The starting design is a 121-residue nanobody modelled against a Pedobacter hydrolase.

Target: MKKSLLLFCFVVLFAASGKSQTIPVKYQELLKKMVANKTSDQLIGFAKTLIGIPYRYASSNPAIGFDCSGFVSYVFHNFGVNVPRSSTEFNQAGTPVKLENAKVGDVLIFTGTNPRKRVVGHVGIIADIEGDTIKFIHSTSGKAHGVTVTTLNPYYKSRLMRAVSIL

Starting binder: QVQLQESGGGLVQAGGSLRLSCAASGRTDSINIMGWFRQAPGKEREFVAAILWIAGNTNYADSVKGRFTISRDNAKNTVYLQMNSLKPEDTAVYYCAALEVFPGLELYDYWGQGTQVTVSS

Predicted complex (target, then binder):
Amino acid sequence: MKKSLLLFCFVVLFAASGKSQTIPVKYQELLKKMVANKTSDQLIGFAKTLIGIPYRYASSNPAIGFDCSGFVSYVFHNFGVNVPRSSTEFNQAGTPVKLENAKVGDVLIFTGTNPRKRVVGHVGIIADIEGDTIKFIHSTSGKAHGVTVTTLNPYYKSRLMRAVSIL
Amino acid sequence: QVQLQESGGGLVQAGGSLRLSCAASGRTDSINIMGWFRQAPGKEREFVAAILWIAGNTNYADSVKGRFTISRDNAKNTVYLQMNSLKPEDTAVYYCAALEVFPGLELYDYWGQGTQVTVSS
Repeated sequence: MKKSLLLFCFVVLFAASGKSQTIPVKYQELLKKMVANKTSDQLIGFAKTLIGIPYRYASSNPAIGFDCSGFVSYVFHNFGVNVPRSSTEFNQAGTPVKLENAKVGDVLIFTGTNPRKRVVGHVGIIADIEGDTIKFIHSTSGKAHGVTVTTLNPYYKSRLMRAVSIL
Repeated sequence: QVQLQESGGGLVQAGGSLRLSCAASGRTDSINIMGWFRQAPGKEREFVAAILWIAGNTNYADSVKGRFTISRDNAKNTVYLQMNSLKPEDTAVYYCAALEVFPGLELYDYWGQGTQVTVSS
């Protein structure tokens, strides 16, 4: 038993140090492009098929409902990216972008309903940008009580903490 | 944490066909891409084909387009490579790869042990 555990640990260390094979950079870029290419339009198209699914605390199951980050994680996982399940962990996810440089498919990170408390409380995905008007898709416990598209109006702008690029 | 086991390699005549399989086991729920690479003696490992695990989109190296087809069976956690119209230049050890993709498109890769494909003229 102890020898088998030591052999297992040695094999794991050996695999980590000697058998780990990093994909060459040119193929990494090709594979990243597979995830990124057409994914923003397809991702938002898929997300829109979920409109009307009710809000459900602590759920990422389309059959019963979504909380805010459960919806976001379900959408991204479907399209090949592992994102945090918890909205608070999104504060460190992806690459920060200025809102004026944001694109369809970027994630918006918001405070809770009190914008003076600068703690992550909500997330959504940019679904459309027309001039200065940004629309995002999210699962909200508010008026829609489920998956809906919302305009980034002054209320949501006051809650905005950051935008991040996942793709 | 992810184990990959290739099978289906062997000796085949030029113009023939062969089907490779790669079964994934362990913690597979975060795998986003599966694919195939190959390495001939004295050469660098090169990309052959890849598939997005859930969406099913594919990409192929130019040297194999039209001859090779990658596919998957999500229920069996298995990816396949159908190789048709084989040429001596396809002779190599074929490696299965699985990739996890995280925000910022950070890749983490896992590899199988490889399966030999030999194409005789």

Residues are numbered sequentially along each chain, not by an antibody scheme. All structures and binding effects here are computed, not observed.

The binder's framework lies against target I23, Y27 and L30, and CDR2 against target M34, H77 and N78. CDR1 and CDR3 both hydrogen bond to target N82, and CDR3 also reaches target K32, V35 and I166. This design is the first baseline, and each variant changes the binder of the current baseline.

## Variant 1

Should D29F with N32G bind the target worse than the baseline?

Prediction: No, it should bind better. In CDR1, G32 gives up hydrogen bonds to target G80 and N82, and F29 makes no lasting contact. However, binder I33 gains target V35, while binder A55 meets target F79 and bonds to the N78 backbone. The loops may settle better with a small residue at 32. Both changes enter the baseline.

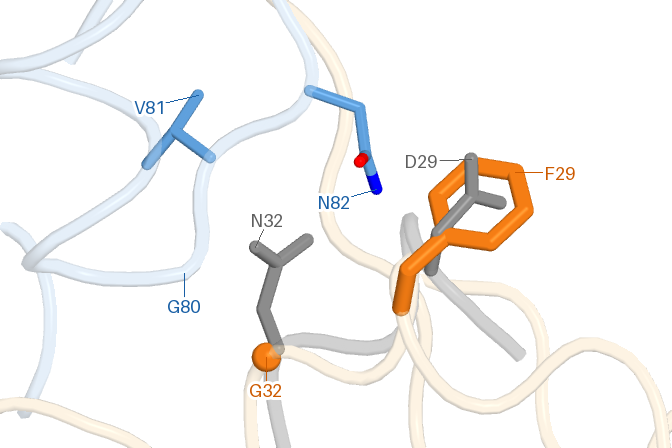
N32G and D29F near target G80, V81 and N82, with old side chains gray, new ones orange and target residues blue. These views use one predicted model apiece and draw its polar contacts as dashes; a bond that most other predictions lack is treated as absent in the text.

## Variant 2

If the baseline acquires R27M and P103I, which way would binding move?

Prediction: Downward, most likely. Binder position 27 stays off the target. In CDR3, I103 keeps proline's contacts with target V83 and I166, adding P84 and a backbone bond to N82, but binder V101 loses target V81. Proline's rigidity may matter more than added contact. The baseline stays.

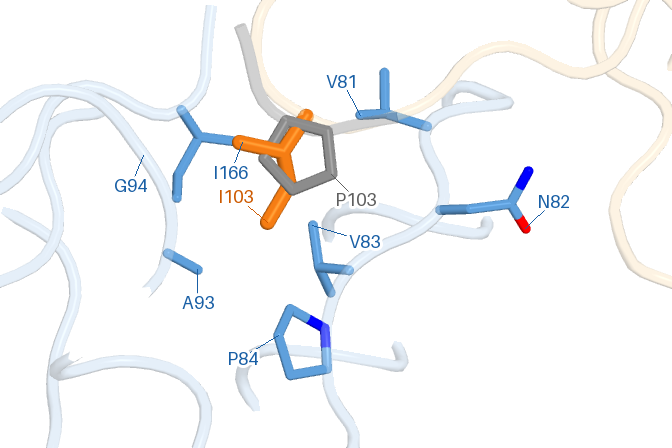
P103I with target V81 to P84, A93, G94 and I166.

## Variant 3

Will the target be bound less tightly after I33F, L107A and Y108N?

Prediction: Yes, far less tightly, and the pose shifts. CDR1's F33 keeps target L31 but loses V35. In CDR3, alanine at 107 cannot reach target Q28 and K32 as leucine does, and 108 stays out of contact. Weaker packing on this helix is a plausible cause. None is kept.

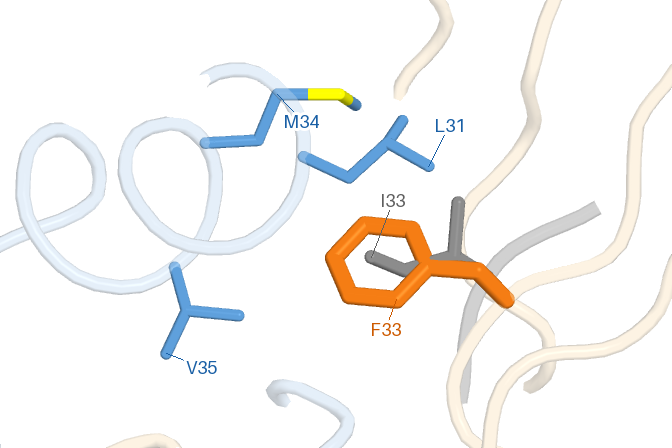
I33F beside target L31, M34 and V35.

## Variant 4

Is N59F with Y108W predicted to improve on the baseline?

Prediction: No, it is a large step backward, with no reliable placement of the binder. In the baseline, CDR2's N59 rests on target M34 and Y108 has no steady contact. A ring at 59 may not fit, but the new contacts are unknown. Both are dropped.

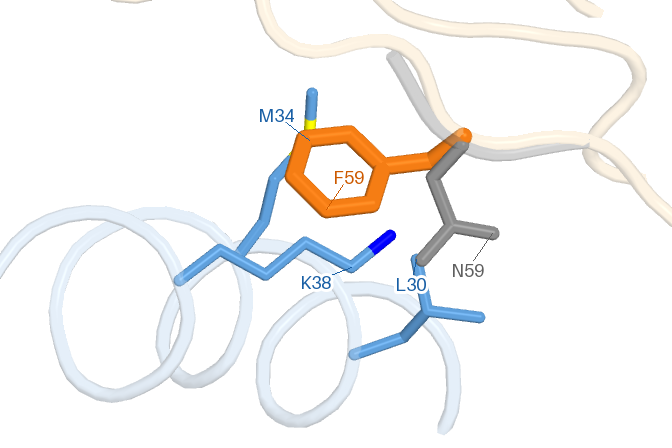
N59F laid onto the earlier pose, near target L30, M34 and K38.

## Variant 5

Should N57F with Y108K bind worse than the baseline?

Prediction: No, it should bind better. CDR2's F57 trades a hydrogen bond to target Q42 for packing on K38 and Q42, whose long side chains offer carbon surface to a ring. Binder L52 also gains target K38, though contacts from binder A50 and A55 lapse. K108 stays off the target, making F57 the likelier contributor. Both are carried forward.

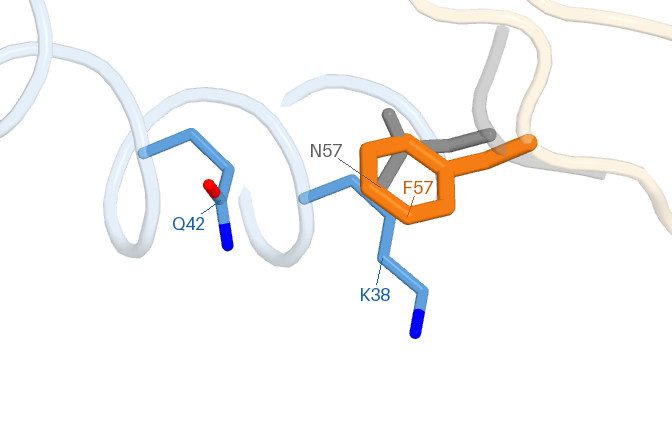
N57F beside target K38 and Q42.

## Variant 6

Where would S30T, F57W and V101Y move binding?

Prediction: Sharply downward, with no trustworthy pose. In the baseline, binder S30 and V101 bond to target N82 through their backbones, V101 packs on target V35 and V81, and F57 covers target K38 and Q42. Larger rings could crowd either site. The baseline stands.

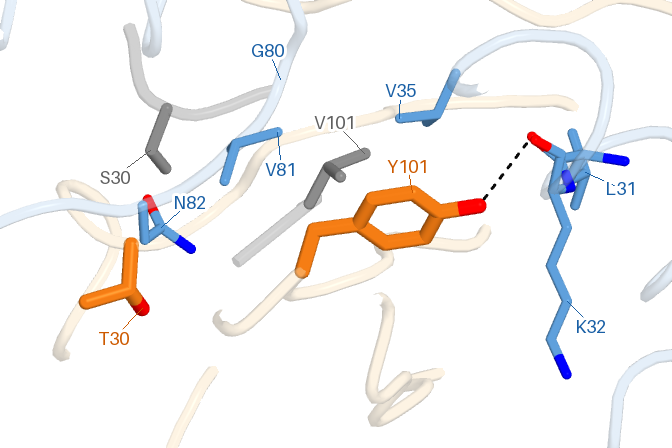
V101Y and S30T with target L31, K32, V35 and G80 to N82.

## Variant 7

Will I54G and D109A loosen the hold on the target?

Prediction: No, it should be about equally tight. CDR2's G54 loses packing on target H77 and only grazes N78, while neighboring A55 regains target F79. CDR3's A109 still meets target I23. Neither original side chain seems essential, but the baseline is unchanged.

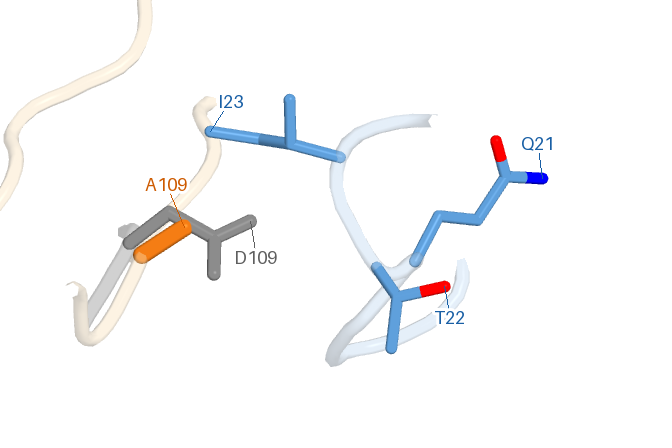
D109A beside target Q21, T22 and I23.

## Variant 8

Is N59I with L105M an expected improvement?

Prediction: No, a large step backward. Binder I59 adds target L30 to its M34 contact, and CDR3's M105 touches target K32, V35 and L167 just as leucine does. Binder I33 and V101 both lose target V35, hinting at disturbed packing, though the contacts hardly explain so large a drop. Neither is kept.

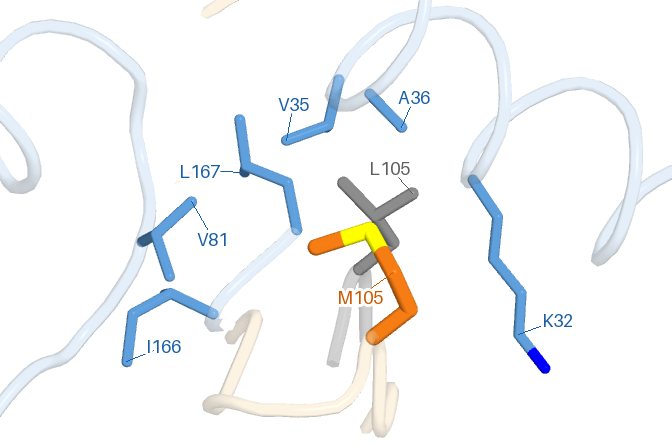
L105M with target K32, V35, A36, V81, I166 and L167.

## Variant 9

Should S30I, I54G and G104N together bind worse than the baseline?

Prediction: No, they should bind better. CDR1's I30 keeps the backbone bond to target N82 and adds packing on H77, G80 and N82. CDR3's N104 keeps the backbone bond to target I166, packs on G94 and T95, and hydrogen bonds to T95's side chain and backbone, a good match for an amide. G54 again makes little contact. Positions 30 and 104 probably supply the gain, and all three changes join the baseline.

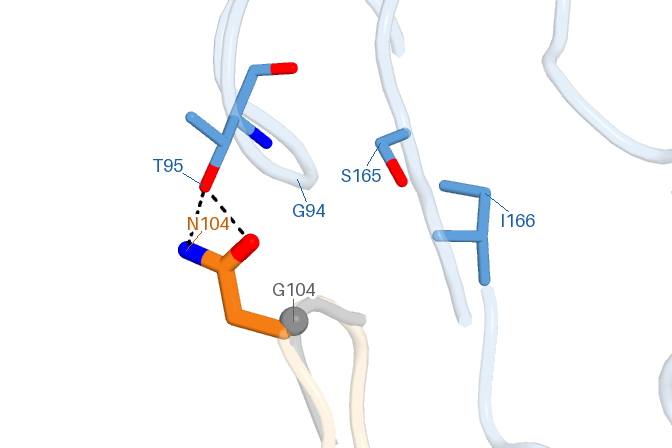
G104N with target G94, T95, S165 and I166.

## Variant 10

If the baseline acquires L99Y and D109T, which way would binding go?

Prediction: Downward, most likely. Both CDR3 residues originally pack on target I23. Y99 meets target L31 instead, T109 loses steady contact, and binder P103 loses target V83. Uncovering the hydrophobic I23 may be the cost. The baseline stays.

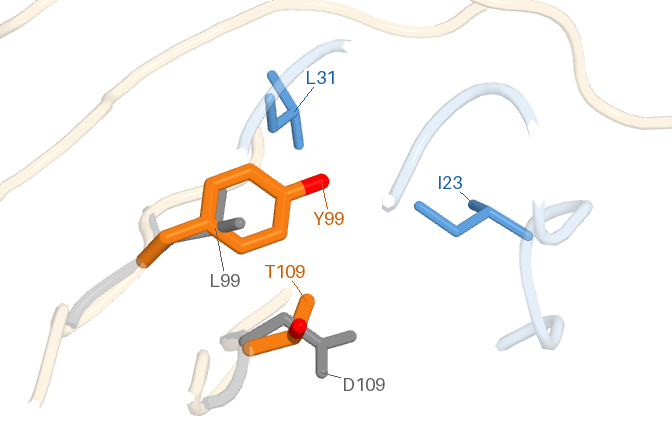
L99Y and D109T near target I23 and L31, with the old binder laid onto the new pose.

## Variant 11

Will the target be held less tightly after F102V and L105I?

Prediction: Yes, much less tightly. In CDR3, V102 only brushes target N82, where phenylalanine packs. I105 keeps leucine's partners and adds target A36, but binder I30 loses target H77, G80 and its bond to N82. Loosening around N82 seems to outweigh gains elsewhere. Both are discarded.

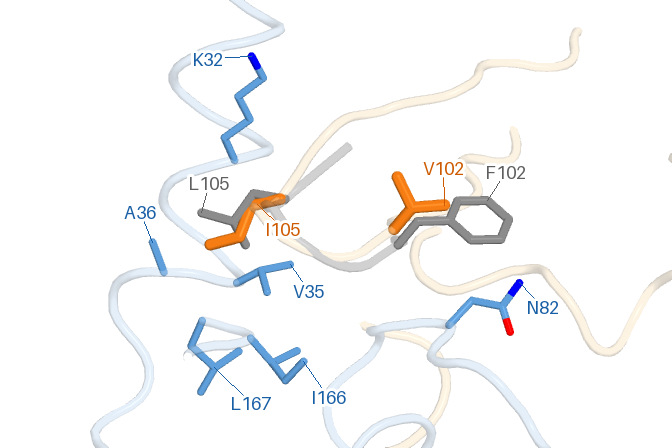
L105I and F102V with target K32, V35, A36, N82, I166 and L167.

## Variant 12

Is G54H with F102E predicted to be an improvement?

Prediction: No, it falls far behind. Binder H54 packs on target N78 and F79 and bonds to the N78 backbone, while E102 keeps contact with target N82 and adds a hydrogen bond. Yet binder I30 loses N82 altogether. As with F102V, removing the ring may unsettle CDR1. Neither is kept.

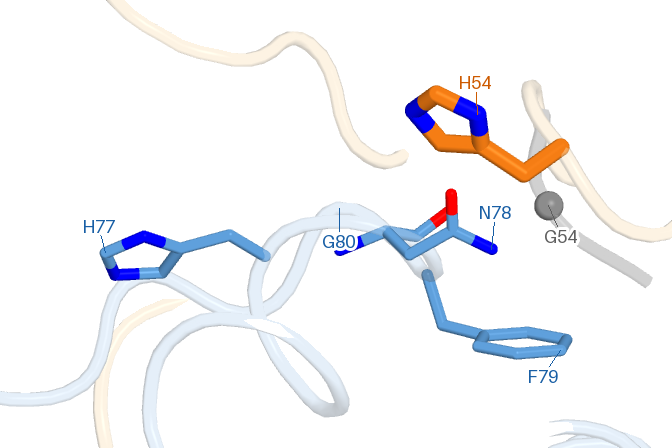
G54H beside target H77, N78, F79 and G80.

## Variant 13

Should F57N with L105G bind worse than the baseline?

Prediction: Yes, far worse, in a shifted pose. Binder N57 only skims target M34 and K38, and G105 has no side chain to meet target K32, V35 and L167. Binder I30 also loses target H77 and N82. Removing two hydrophobic supports probably lets the binder slide. The baseline holds.

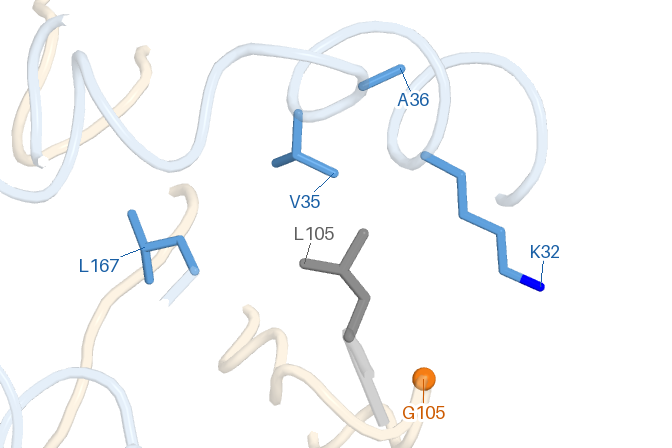
L105G with target K32, V35, A36 and L167.

## Variant 14

Which way would I30F and V101D move binding?

Prediction: Steeply downward, and the binder's position is uncertain. In the baseline both residues bond to target N82, with I30 against target H77 and G80, and V101 against target V35. Burying a charge at 101 would be costly, and a ring at 30 may be too large. Both are dropped.

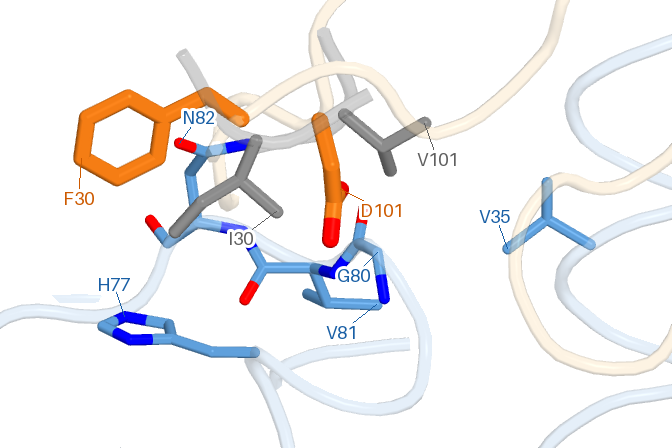
V101D and I30F laid onto the earlier pose, near target V35, H77 and G80 to N82.

## Variant 15

Will L99F, E100Q and P103T leave the target less tightly bound?

Prediction: Yes, far less tightly. In CDR3, F99 keeps target I23 and adds L31, Q100 remains marginal, and T103 loses target A93. Binder I30, L107 and D109 lose packing on target N82, Q28 and I23, respectively. Replacing proline may again alter the loop's shape. None is kept.

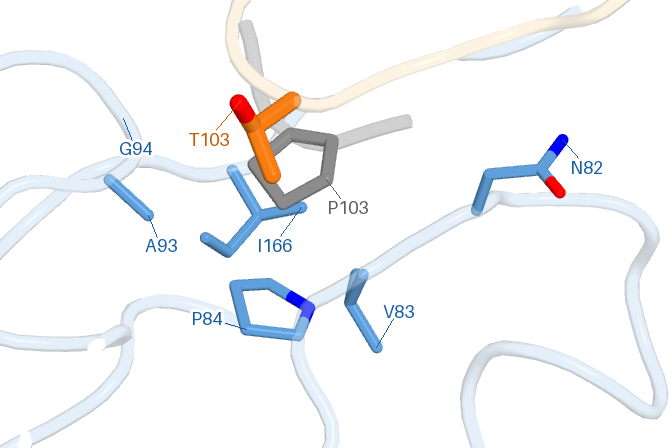
P103T with target N82 to P84, A93, G94 and I166.

## What the target wants

Variant 9 is the best design, predicted to bind far better than the start, with a confidently modelled interface. It carries D29F, S30I, N32G, I54G, N57F, G104N and Y108K.

Final binder: QVQLQESGGGLVQAGGSLRLSCAASGRTFIIGIMGWFRQAPGKEREFVAAILWGAGFTNYADSVKGRFTISRDNAKNTVYLQMNSLKPEDTAVYYCAALEVFPNLELKDYWGQGTQVTVSS

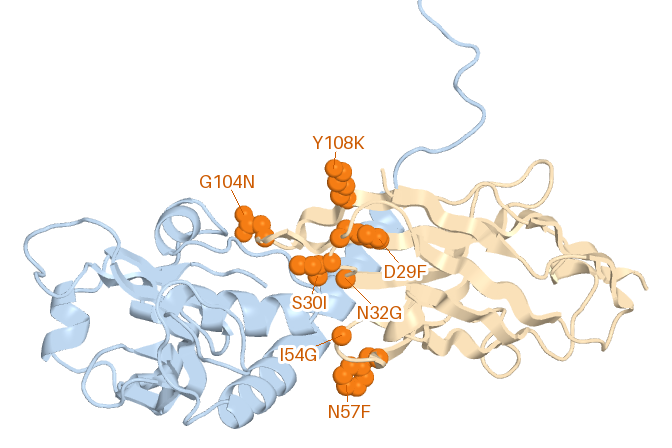
The final complex, with the target pale blue, the binder pale orange and side chains that differ from the start as orange spheres.

No change is tested alone, so preferences at single positions are inferences. The predictions favor aliphatic binder residues I33, V101, L105 and L107 against the target helix from Q28 to V35, L99 on target I23, and a phenylalanine at 57 across target K38 and Q42. Around target N82 they favor backbone bonds from binder I30 and V101, supported by the F102 ring. CDR3 fares best with proline at 103 and an asparagine at 104 that reaches target T95, while glycine serves at binder 32 and 54.

The predictions disfavor bulk or charge at binder 101, larger hydrophobic residues at 33, 59 and 99, and replacing F102, P103 or L105. Added contacts seem a poor trade when they disturb the hold on target V35 or N82.